Client: The target is PTS sugar transporter subunit IIB from Bacillota, or possibly one domain of it.

Target sequence: MKKIVLLCNQGLSTSVLVKNMREVVERNNLDYLVNAYSVDSAPTTAVDADVILLGPQIRYKQKEIQDLFPEKPVGIIDMAVYGMFDGKKVVIQARELMGV

Starting antibody Fv: VH: DVQLQESGPSLVKPSQTLSLTCSVTGDSITNGAWSWIRKFPGNRLEYMGYVASNGRASYNPSLKSRISITRDTSKNQYYLDLNSVTTEDTATYYCANFDLDYWGQGTLVTVSA VL: DIVLTQSPATLSVTPGNSVSLSCRASQSVGNLLHWYQQKSHESPRLLIKYASQLASGIPSRFSGSGSGTDFTLSINSVETEDFGMYFCQQDFDLLGTFGGGTKLEIK

Modelled complex:
């Protein structure tokens, strides 16, 4: 079970993206858990993450989050991908960061 | 802008390995994922596989025992190897970026004795 | 695998008339459905992405609609340069699949 954690400052748009990501995970029989949390909760909610993805609106937080988790891969979701709610491309980005 | 160009033999004998090269200009192949697609006689398109930005490949299950997709970042090229070909592998082979909005011109490969 | 069924297989049209091409998916693909044109001796060309978004450089006479399992490509006032093959492609699977194509030909 790999844990994919999305961090954001917006709830509704991220909820749609997470739903789409979970559908991709199920359709392709991937053993991943996908959850999204407020970026402010990262010290507690991202502790067990295998990969951390930041929403594009909080790109400026990348260094802060990486410093909290020096050994975890951290990436930023492209604004166009986020805006189209493209769950497949975000799952692919997570896989690339995790090395799978 | 990104440009892709296929190169390799146009004729391959049955049981041999089909080997193709895609040369990419206008971007580094480390910045994205890169695909191979083929079109059979009769206009059927098949997604063969891709190599991700991290260098790992994913393959169509129907080809998984025969296909290899690799890259050479120093040459900005990626490759298709398809083993043990038969006449059913005769097709036009395309390289393309992962989003399939940039395509090579395609190369016809005929598998014949 | 997700199967995409395109209909009709061949569509004959007089230039200036409008047409619609159908693509039906065996399972929902959300909006992850793209349309391609391929003319003789050319590479596929992206027309529509995400079911309805016109790709860069594509004339506005092309449009796409639908979501889930039923999708339509529309060409308003077909021009002679539009004849060729049209494919839909689902992008929901890691290795997406293509429809069997619709041939658009002159009547």
């Amino acid at each position: 079970m790999k844990k994919i954690v999305l961090l954001c400052n917006q709830g509704l748009s991220t909820s749609v993206l997470v739903k789409n990501m979970r559908e991709v995970v199920e359709r392709n029989n991937l053993d991943y858990l996908v959850n999204a949390y407020s970026v402010d909760s990262a010290p507690t909610t991202a502790v067990d993450a295998d990969v951390i993805l930041l929403g594009p609106q909080i790109r400026y937080k990348q260094k802060e989050i990486q410093d909290l988790f020096p050994e975890k891969p951290v990436g930023i979701i492209d604004m166009a991908v986020y805006g189209m709610f493209d769950g497949k491309k975000v799952v692919i980005q997570a896989r690339e960061l995790m090395g799978v | 802008d990104v440009q892709l160009q296929e190169s390799g033999p146009s004729l391959v004998k049955p049981s041999q390995t089909l080997s193709l090269t895609c040369s990419v200009t206008g971007d580094s192949i480390t910045n994205g994922a890169w695909s191979w697609i083929r079109k059979f006689p009769g206009n059927r398109l098949e997604y063969m596989g891709y190599v991700a930005s991290n260098g790992r490949a994913s393959y169509n299950p129907s080809l998984k025992s025969r296909i290899s997709i690799t890259r050479d970042t120093s040459k900005n090229q990626y490759y298709l190897d398809l083993n043990s070909v038969t006449t059913e592998d005769t097709a036009t082979y395309y390289c393309a970026n992962f989003d399939l909005d940039y395509w090579g011109q395609g190369t016809l490969v005929t598998v014949s004795a | 695998d997700i199967v995409l069924t395109q209909s009709p297989a061949t569509l004959s049209v007089t230039p200036g008339n409008s047409v619609s091409l159908s693509c039906r998916a065996s399972q929902s693909v959300g909006n992850l459905l793209h349309w391609y044109q391929q003319k003789s001796h050319e590479s596929p060309r992206l027309l529509i992405k995400y079911a309805s978004q016109l790709a860069s450089g594509i004339p506005s006479r092309f449009s796409g609609s639908g979501s889930g399992t039923d999708f339509t490509l529309s060409i308003n006032s077909v021009e002679t340069e539009d004849f060729g093959m049209y494919f839909c492609q689902q992008d929901f699977d890691l290795l997406g699949t293509f429809g069997g194509g619709t041939k658009l030909e002159i009547k």

Consultant: The structures and effects described here are computed predictions, not measurements, and real binding may differ.

Client: Numbering each chain sequentially, what comes of heavy phenylalanine 98 to tyrosine, light tyrosine 50 to methionine and light aspartate 93 to glutamine?

Consultant: The variant ranks far worse than the start. Originally, heavy Phe98 rests against target Lys88 and Ile92. Light Tyr50 touches target Met84 and hydrogen-bonds to Asp86 and Lys89, while light Asp93 forms a salt bridge with target Arg27. The variant has no reliable placement on the target, and no single change can be blamed.

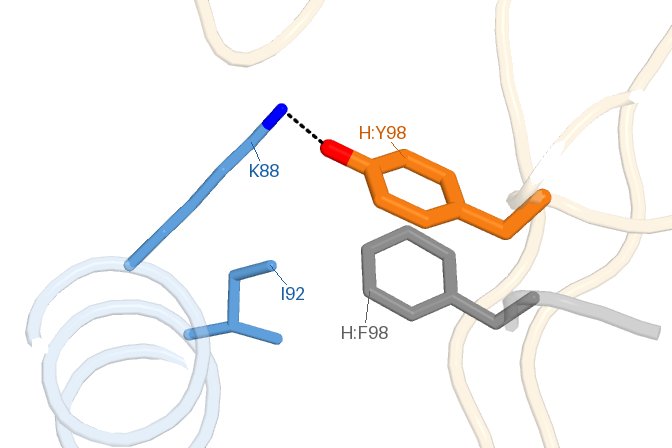
Heavy phenylalanine 98 to tyrosine near target Lys88 and Ile92, with the old side chain gray, the new one orange and target residues blue. Throughout, dashed lines are the polar contacts of just the one model drawn; the description keeps to bonds found in a majority of the models.

Client: How about heavy serine 58 to threonine with heavy aspartate 99 to leucine?

Consultant: The pair is predicted to be very damaging. Ser58 only grazes target Arg95, but Asp99, in CDR-H3, forms a salt bridge with target Lys89. The new binding mode is uncertain. Leucine cannot pair with a charge, which is a plausible cause, though untested alone.

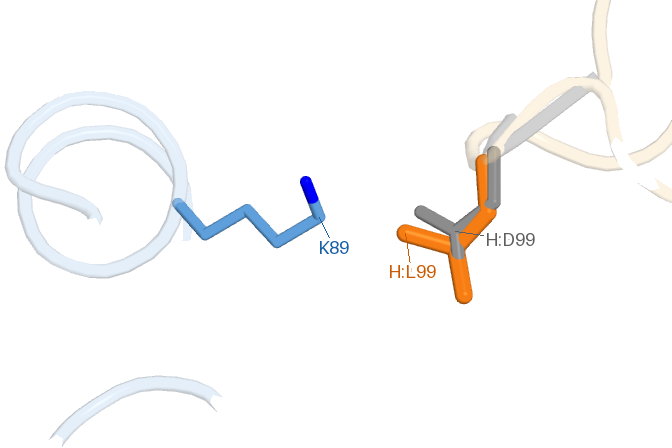
Heavy aspartate 99 to leucine, with target Lys89.

Client: And light phenylalanine 92 to histidine, in CDR-L3?

Consultant: Predicted binding is weaker. Phe92 lies against target Glu23 and Arg27, and with histidine the complex cannot be modelled dependably. A more polar ring may be a poor cover for the hydrocarbon stems of those side chains.

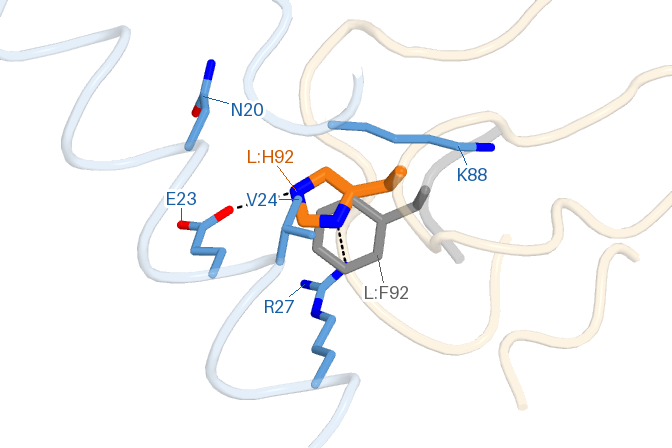
Light phenylalanine 92 to histidine, with target Asn20, Glu23, Val24, Arg27 and Lys88.

Client: What does heavy arginine 56 to asparagine do in CDR-H2?

Consultant: It ranks worse. Arg56 lies along Gly99 and Val100 at the end of the target chain, hydrogen-bonding to the Gly99 backbone. Asparagine can also donate hydrogen bonds, but is shorter and may not hold that tail in these surroundings. Its own contacts are unresolved.

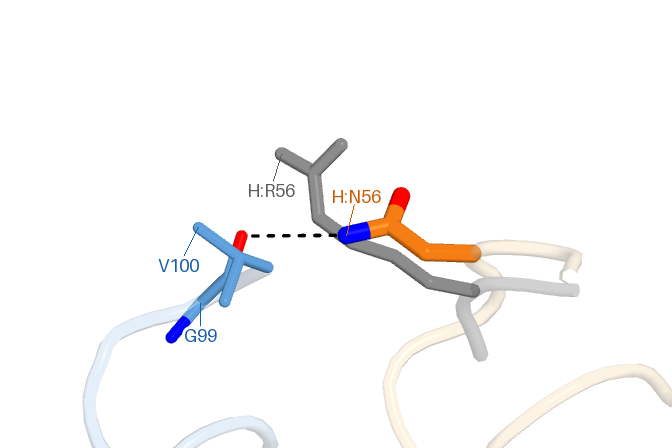
Heavy arginine 56 to asparagine, with target Gly99 and Val100.

Client: Suppose we combine heavy serine 53 to proline with heavy arginine 56 to alanine?

Consultant: The modelled interface deteriorates sharply, leaving no trustworthy arrangement. Ser53 hydrogen-bonds to target Glu96, and Arg56 to the target Gly99 backbone. Neither new side chain can do that, and proline also constrains the loop, so either change could contribute.

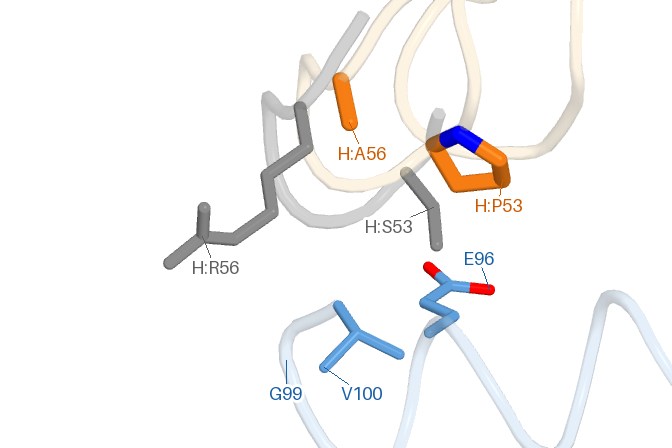
Heavy arginine 56 to alanine and serine 53 to proline, with target Glu96, Gly99 and Val100.

Client: What about heavy asparagine 54 to tyrosine with light leucine 32 to glutamate?

Consultant: Together they are predicted to be damaging. Heavy Asn54 skims target Arg95, Glu96 and the tail, and light Leu32 skims target Asp86 and Lys88. Tyrosine might crowd the tail, or glutamate repel Asp86, but the variant's placement is too uncertain to tell.

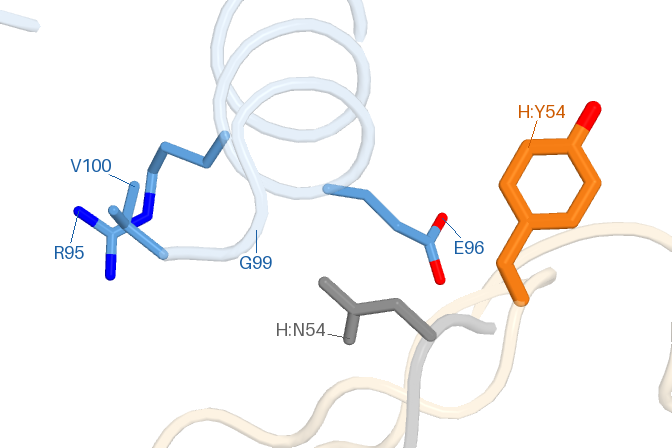
Heavy asparagine 54 to tyrosine, with target Arg95, Glu96, Gly99 and Val100.

Client: And light aspartate 93 to histidine?

Consultant: Predicted binding is much weaker, so the start remains the running best. Besides its salt bridge to target Arg27, Asp93 hydrogen-bonds through its backbone to target Lys88. Histidine gives no settled complex. It removes the negative charge and adds a bulky ring, and either might matter here.

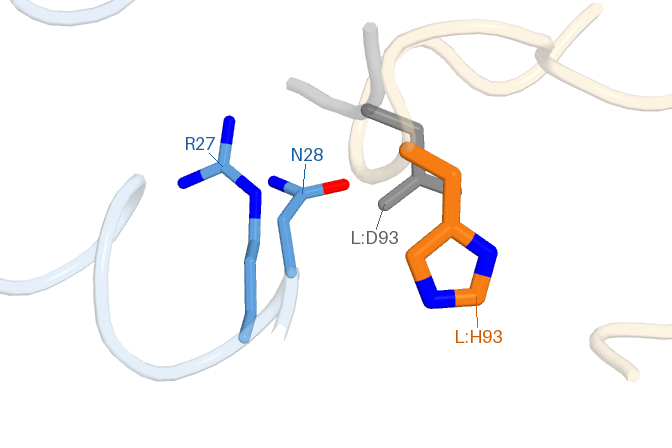
Light aspartate 93 to histidine, with target Arg27 and Asn28.

Client: How does light glycine 30 to asparagine fare, in CDR-L1?

Consultant: It ranks better and becomes the running best. Gly30 has no lasting contact, whereas the amide of Asn30 hydrogen-bonds to target Glu23. Neighboring light Asn31 gains a bond to the target Met84 backbone. These additions apparently outweigh losing the bond from light Tyr50 to target Lys89.

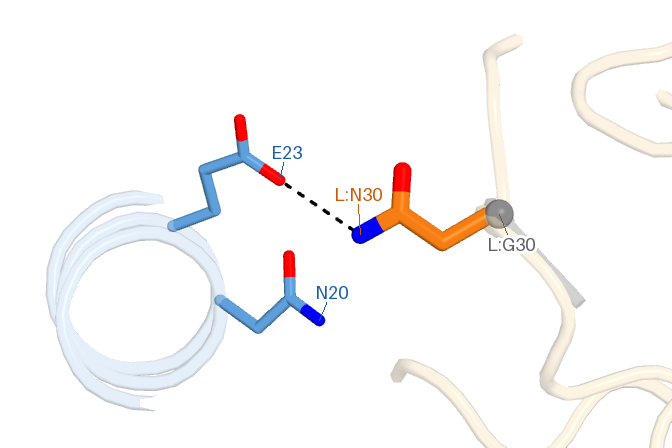
Light glycine 30 to asparagine, with target Asn20 and Glu23.

Client: On that design, what about heavy serine 53 to arginine with heavy serine 58 to glutamate?

Consultant: The modelled interface improves, and both changes carry forward. Where Ser53 hydrogen-bonded to target Glu96, Arg53 lies against it and bonds through the backbone. Glu58 turns a glancing contact with target Arg95 into a salt bridge, although light Leu94 slips off target Ile92. Both charges complement this helix, but their shares of the gain cannot be separated.

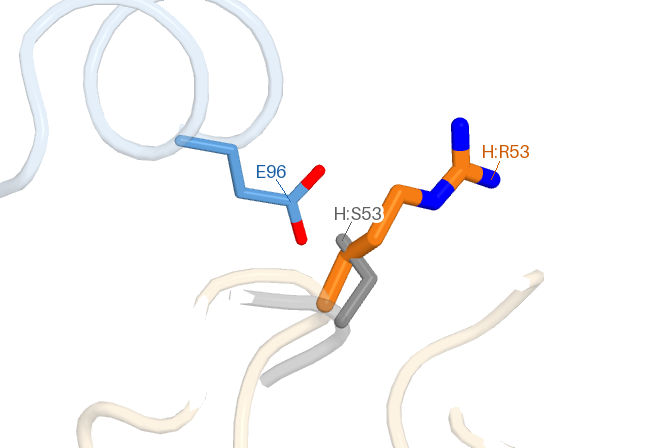
Heavy serine 53 to arginine, with target Glu96.

Client: What happens with light leucine 32 to phenylalanine and light leucine 94 to serine?

Consultant: That variant ranks far worse than the running best. Leu32 now sits against target Asp86, and Leu94 against target Asn28, to which its backbone also bonds. No convincing arrangement emerges for the variant. Phenylalanine may be too large, or serine too small and polar to replace leucine's surface.

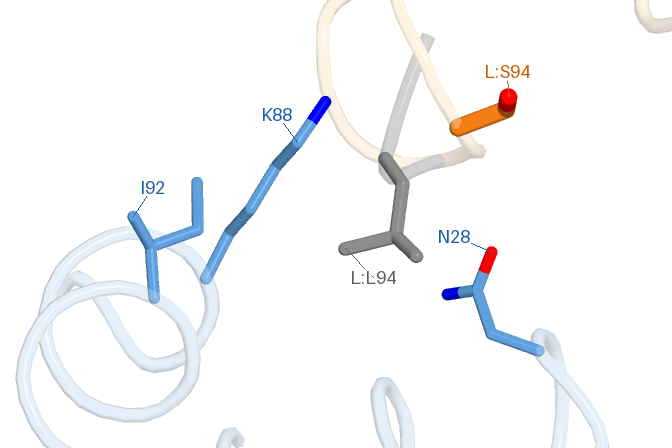
Light leucine 94 to serine, with target Asn28, Lys88 and Ile92.

Client: And heavy arginine 56 to tyrosine?

Consultant: The change is predicted to be damaging. Arg56 covers target Gly99 and Val100, while Tyr56 keeps only Val100. Heavy Phe98 also loses target Ile92, which light Leu94 regains. The rigid ring seems to follow the tail less well.

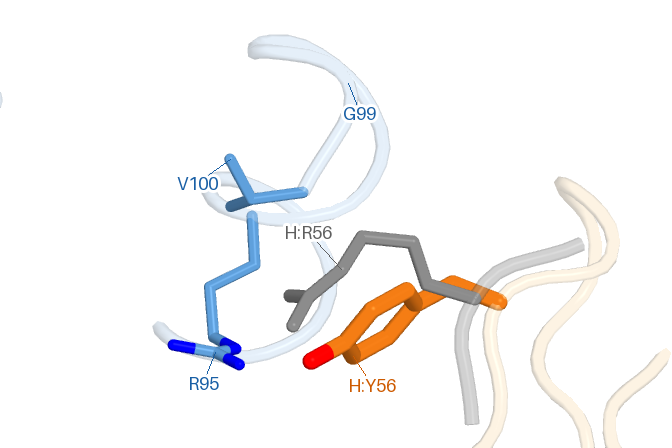
Heavy arginine 56 to tyrosine, with target Arg95, Gly99 and Val100.

Client: Does light asparagine 31 to glutamine make a difference?

Consultant: Yes, predicted binding is weaker. Gln31 touches target Met84 without Asn31's bond to its backbone. Light Asn30 loses its bond to target Glu23, light Leu94 its bond to target Asn28, and light Tyr50 its contact with target Asp86, though Leu94 regains target Ile92. The extra carbon probably misplaces the amide and shifts the neighboring loops.

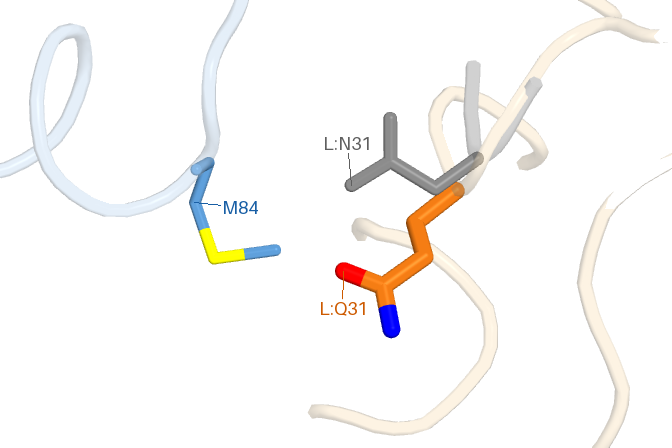
Light asparagine 31 to glutamine, with target Met84.

Client: What of heavy alanine 33 to isoleucine, heavy arginine 56 to asparagine and light aspartate 93 to leucine together?

Consultant: The combination is predicted to be advantageous and becomes the running best. Ile33, in CDR-H1, brushes target Ile92 as well as the Glu96 that alanine grazed. Asn56 hydrogen-bonds to the target Gly99 backbone and retains Val100. Leu93 keeps the backbone bond to target Lys88, and Asp93's salt bridge had already gone in the preceding running best. Heavy Asn54 gains a bond to the Val100 backbone, and light Leu94 recovers Ile92. Asn56 ranked worse alone in the starting design, so its value may depend on its neighbors, or the other changes may carry it.

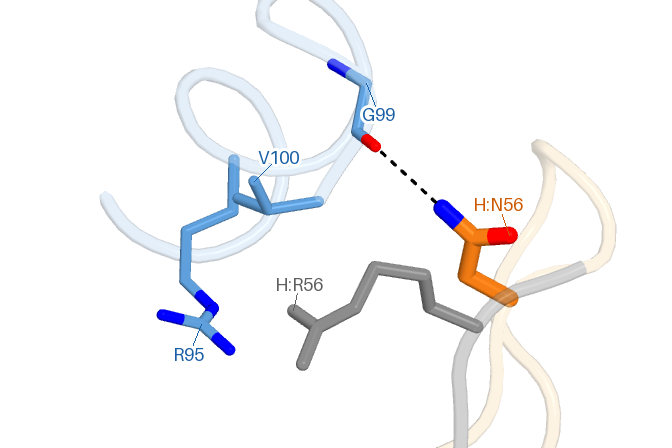
Heavy arginine 56 to asparagine, with target Arg95, Gly99 and Val100.

Client: From there, how does heavy arginine 53 to lysine compare?

Consultant: It ranks worse. Arg53 by now forms a salt bridge with target Glu96. Lysine keeps the backbone bond and close contact but loses that bridge. Heavy Asn54 also lets go of Glu96, and heavy Asn56 loses its bond to target Gly99. Arginine's broad, forked tip appears to steady the loop in a way charge alone cannot.

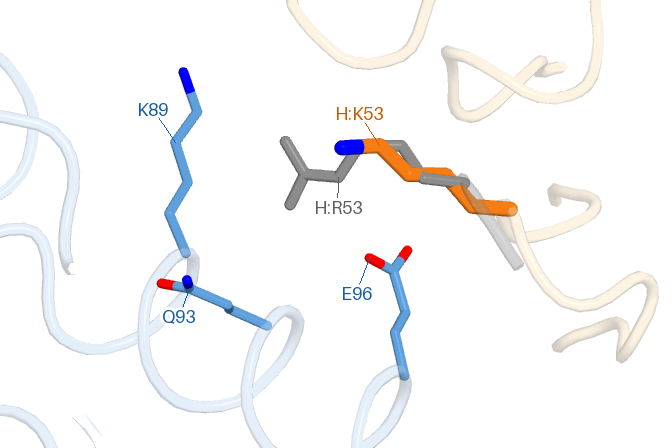
Heavy arginine 53 to lysine, with target Lys89, Gln93 and Glu96.

Client: What about heavy aspartate 99 to glutamate with light leucine 93 to valine?

Consultant: Predicted binding is far weaker. Glu99 preserves the salt bridge with target Lys89. Val93 keeps the backbone bond to target Lys88 and adds contact with Arg27 and Asn28, while light Leu94 gains contact with Lys88. Light Ser28 loses its backbone bond to Arg27, but the contacts do not explain so large a drop.

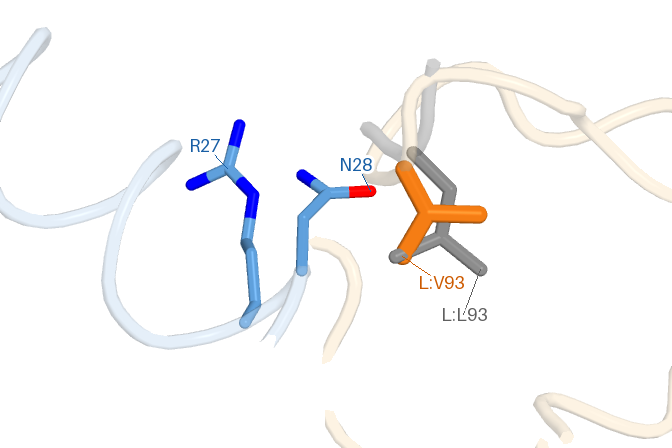
Light leucine 93 to valine, with target Arg27 and Asn28.

Client: And light phenylalanine 92 to leucine?

Consultant: The modelled interface improves, giving a new running best. Leu92 gives up the ring's contact with target Glu23, stays against Arg27 and adds a backbone hydrogen bond to Asn28. A smaller side chain that is still hydrophobic may let the loop settle closer to this helix.

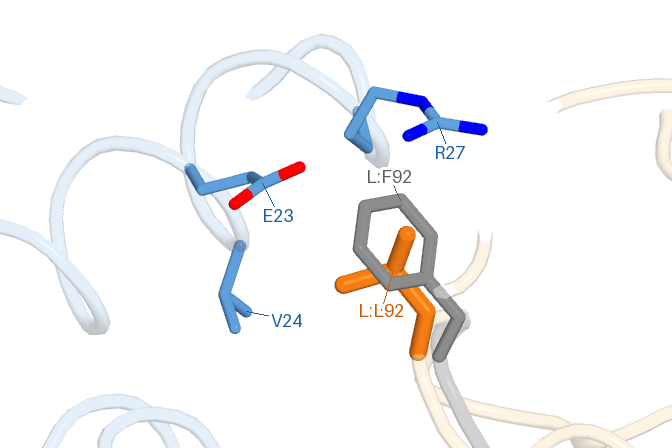
Light phenylalanine 92 to leucine, with target Glu23, Val24 and Arg27.

Client: How do light tyrosine 50 to tryptophan and light leucine 93 to valine fare?

Consultant: The pair ranks worse. Trp50, in CDR-L2, meets target Met84 just as tyrosine does. Val93 retains the backbone bond to target Lys88 but loses the contact Leu93 now makes with Arg27, while light Leu92 picks up target Glu23. Valine may suit this position less well, though it never appears without another change.

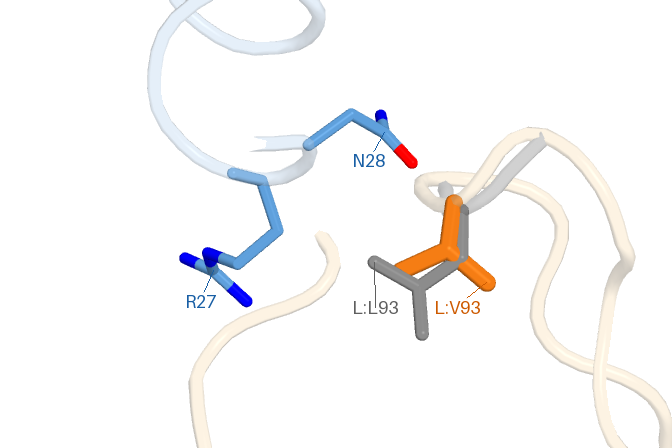
Light leucine 93 to valine, with target Arg27 and Asn28.

Client: What does light leucine 92 to glycine do?

Consultant: It is predicted to be damaging. Gly92 only skims target Val24, Arg27 and Asn28, losing leucine's close fit to Arg27 and its backbone bond to Asn28. Light Asp91 trades its backbone bond to target Lys88 for simple contact. Without a side chain here, the loop probably lacks support.

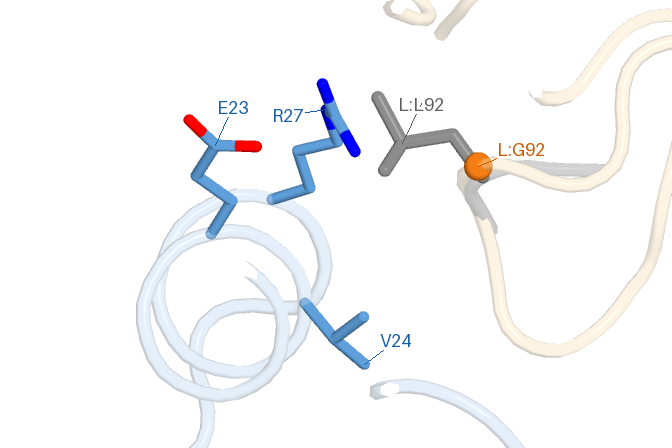
Light leucine 92 to glycine, with target Glu23, Val24 and Arg27.

Client: Which design is best overall?

Consultant: The one with heavy Ile33, Arg53, Asn56 and Glu58, and light Asn30, Leu92 and Leu93. It ranks far better than the start, and its interface is predicted with confidence.

Final sequence: VH: DVQLQESGPSLVKPSQTLSLTCSVTGDSITNGIWSWIRKFPGNRLEYMGYVARNGNAEYNPSLKSRISITRDTSKNQYYLDLNSVTTEDTATYYCANFDLDYWGQGTLVTVSA VL: DIVLTQSPATLSVTPGNSVSLSCRASQSVNNLLHWYQQKSHESPRLLIKYASQLASGIPSRFSGSGSGTDFTLSINSVETEDFGMYFCQQDLLLLGTFGGGTKLEIK

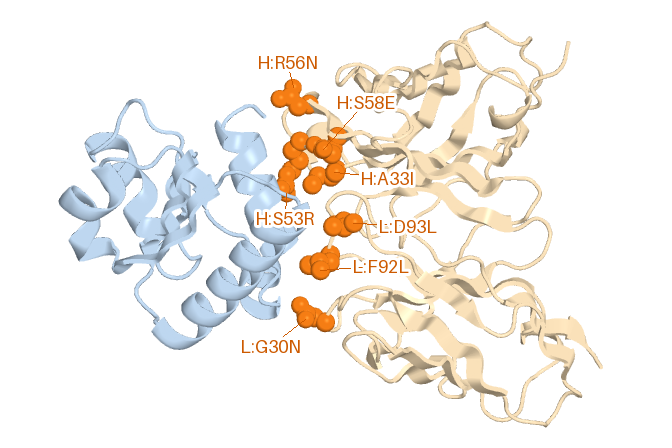
The whole final complex, with the target pale blue, the binder pale orange and side chains that differ from the start as orange spheres.

Client: What does this target want from a binder?

Consultant: The predictions favor matched charges along the target helix running from Lys88 to Glu96. Light Asp91 pairs with Lys88, heavy Asp99 with Lys89, heavy Glu58 with Arg95 and heavy Arg53 with Glu96. Short amides suit the edges, with heavy Asn54 and Asn56 bonding to the backbone of the target's tail, and light Asn30 to target Glu23.

They also favor leucines at light 92 to 94, which cover target Arg27, Asn28 and Ile92 while their backbone bonds to Asn28 and Lys88. Aromatic rings at heavy 98 and light 50 lie against target Ile92 and Met84, respectively.

The predictions argue against histidine at light 92 or 93, glycine at light 92, glutamine at light 31, lysine at heavy 53 and tyrosine at heavy 56. Valine at light 93 and replacements for heavy Asp99 are also suspect, although each is seen only alongside another change.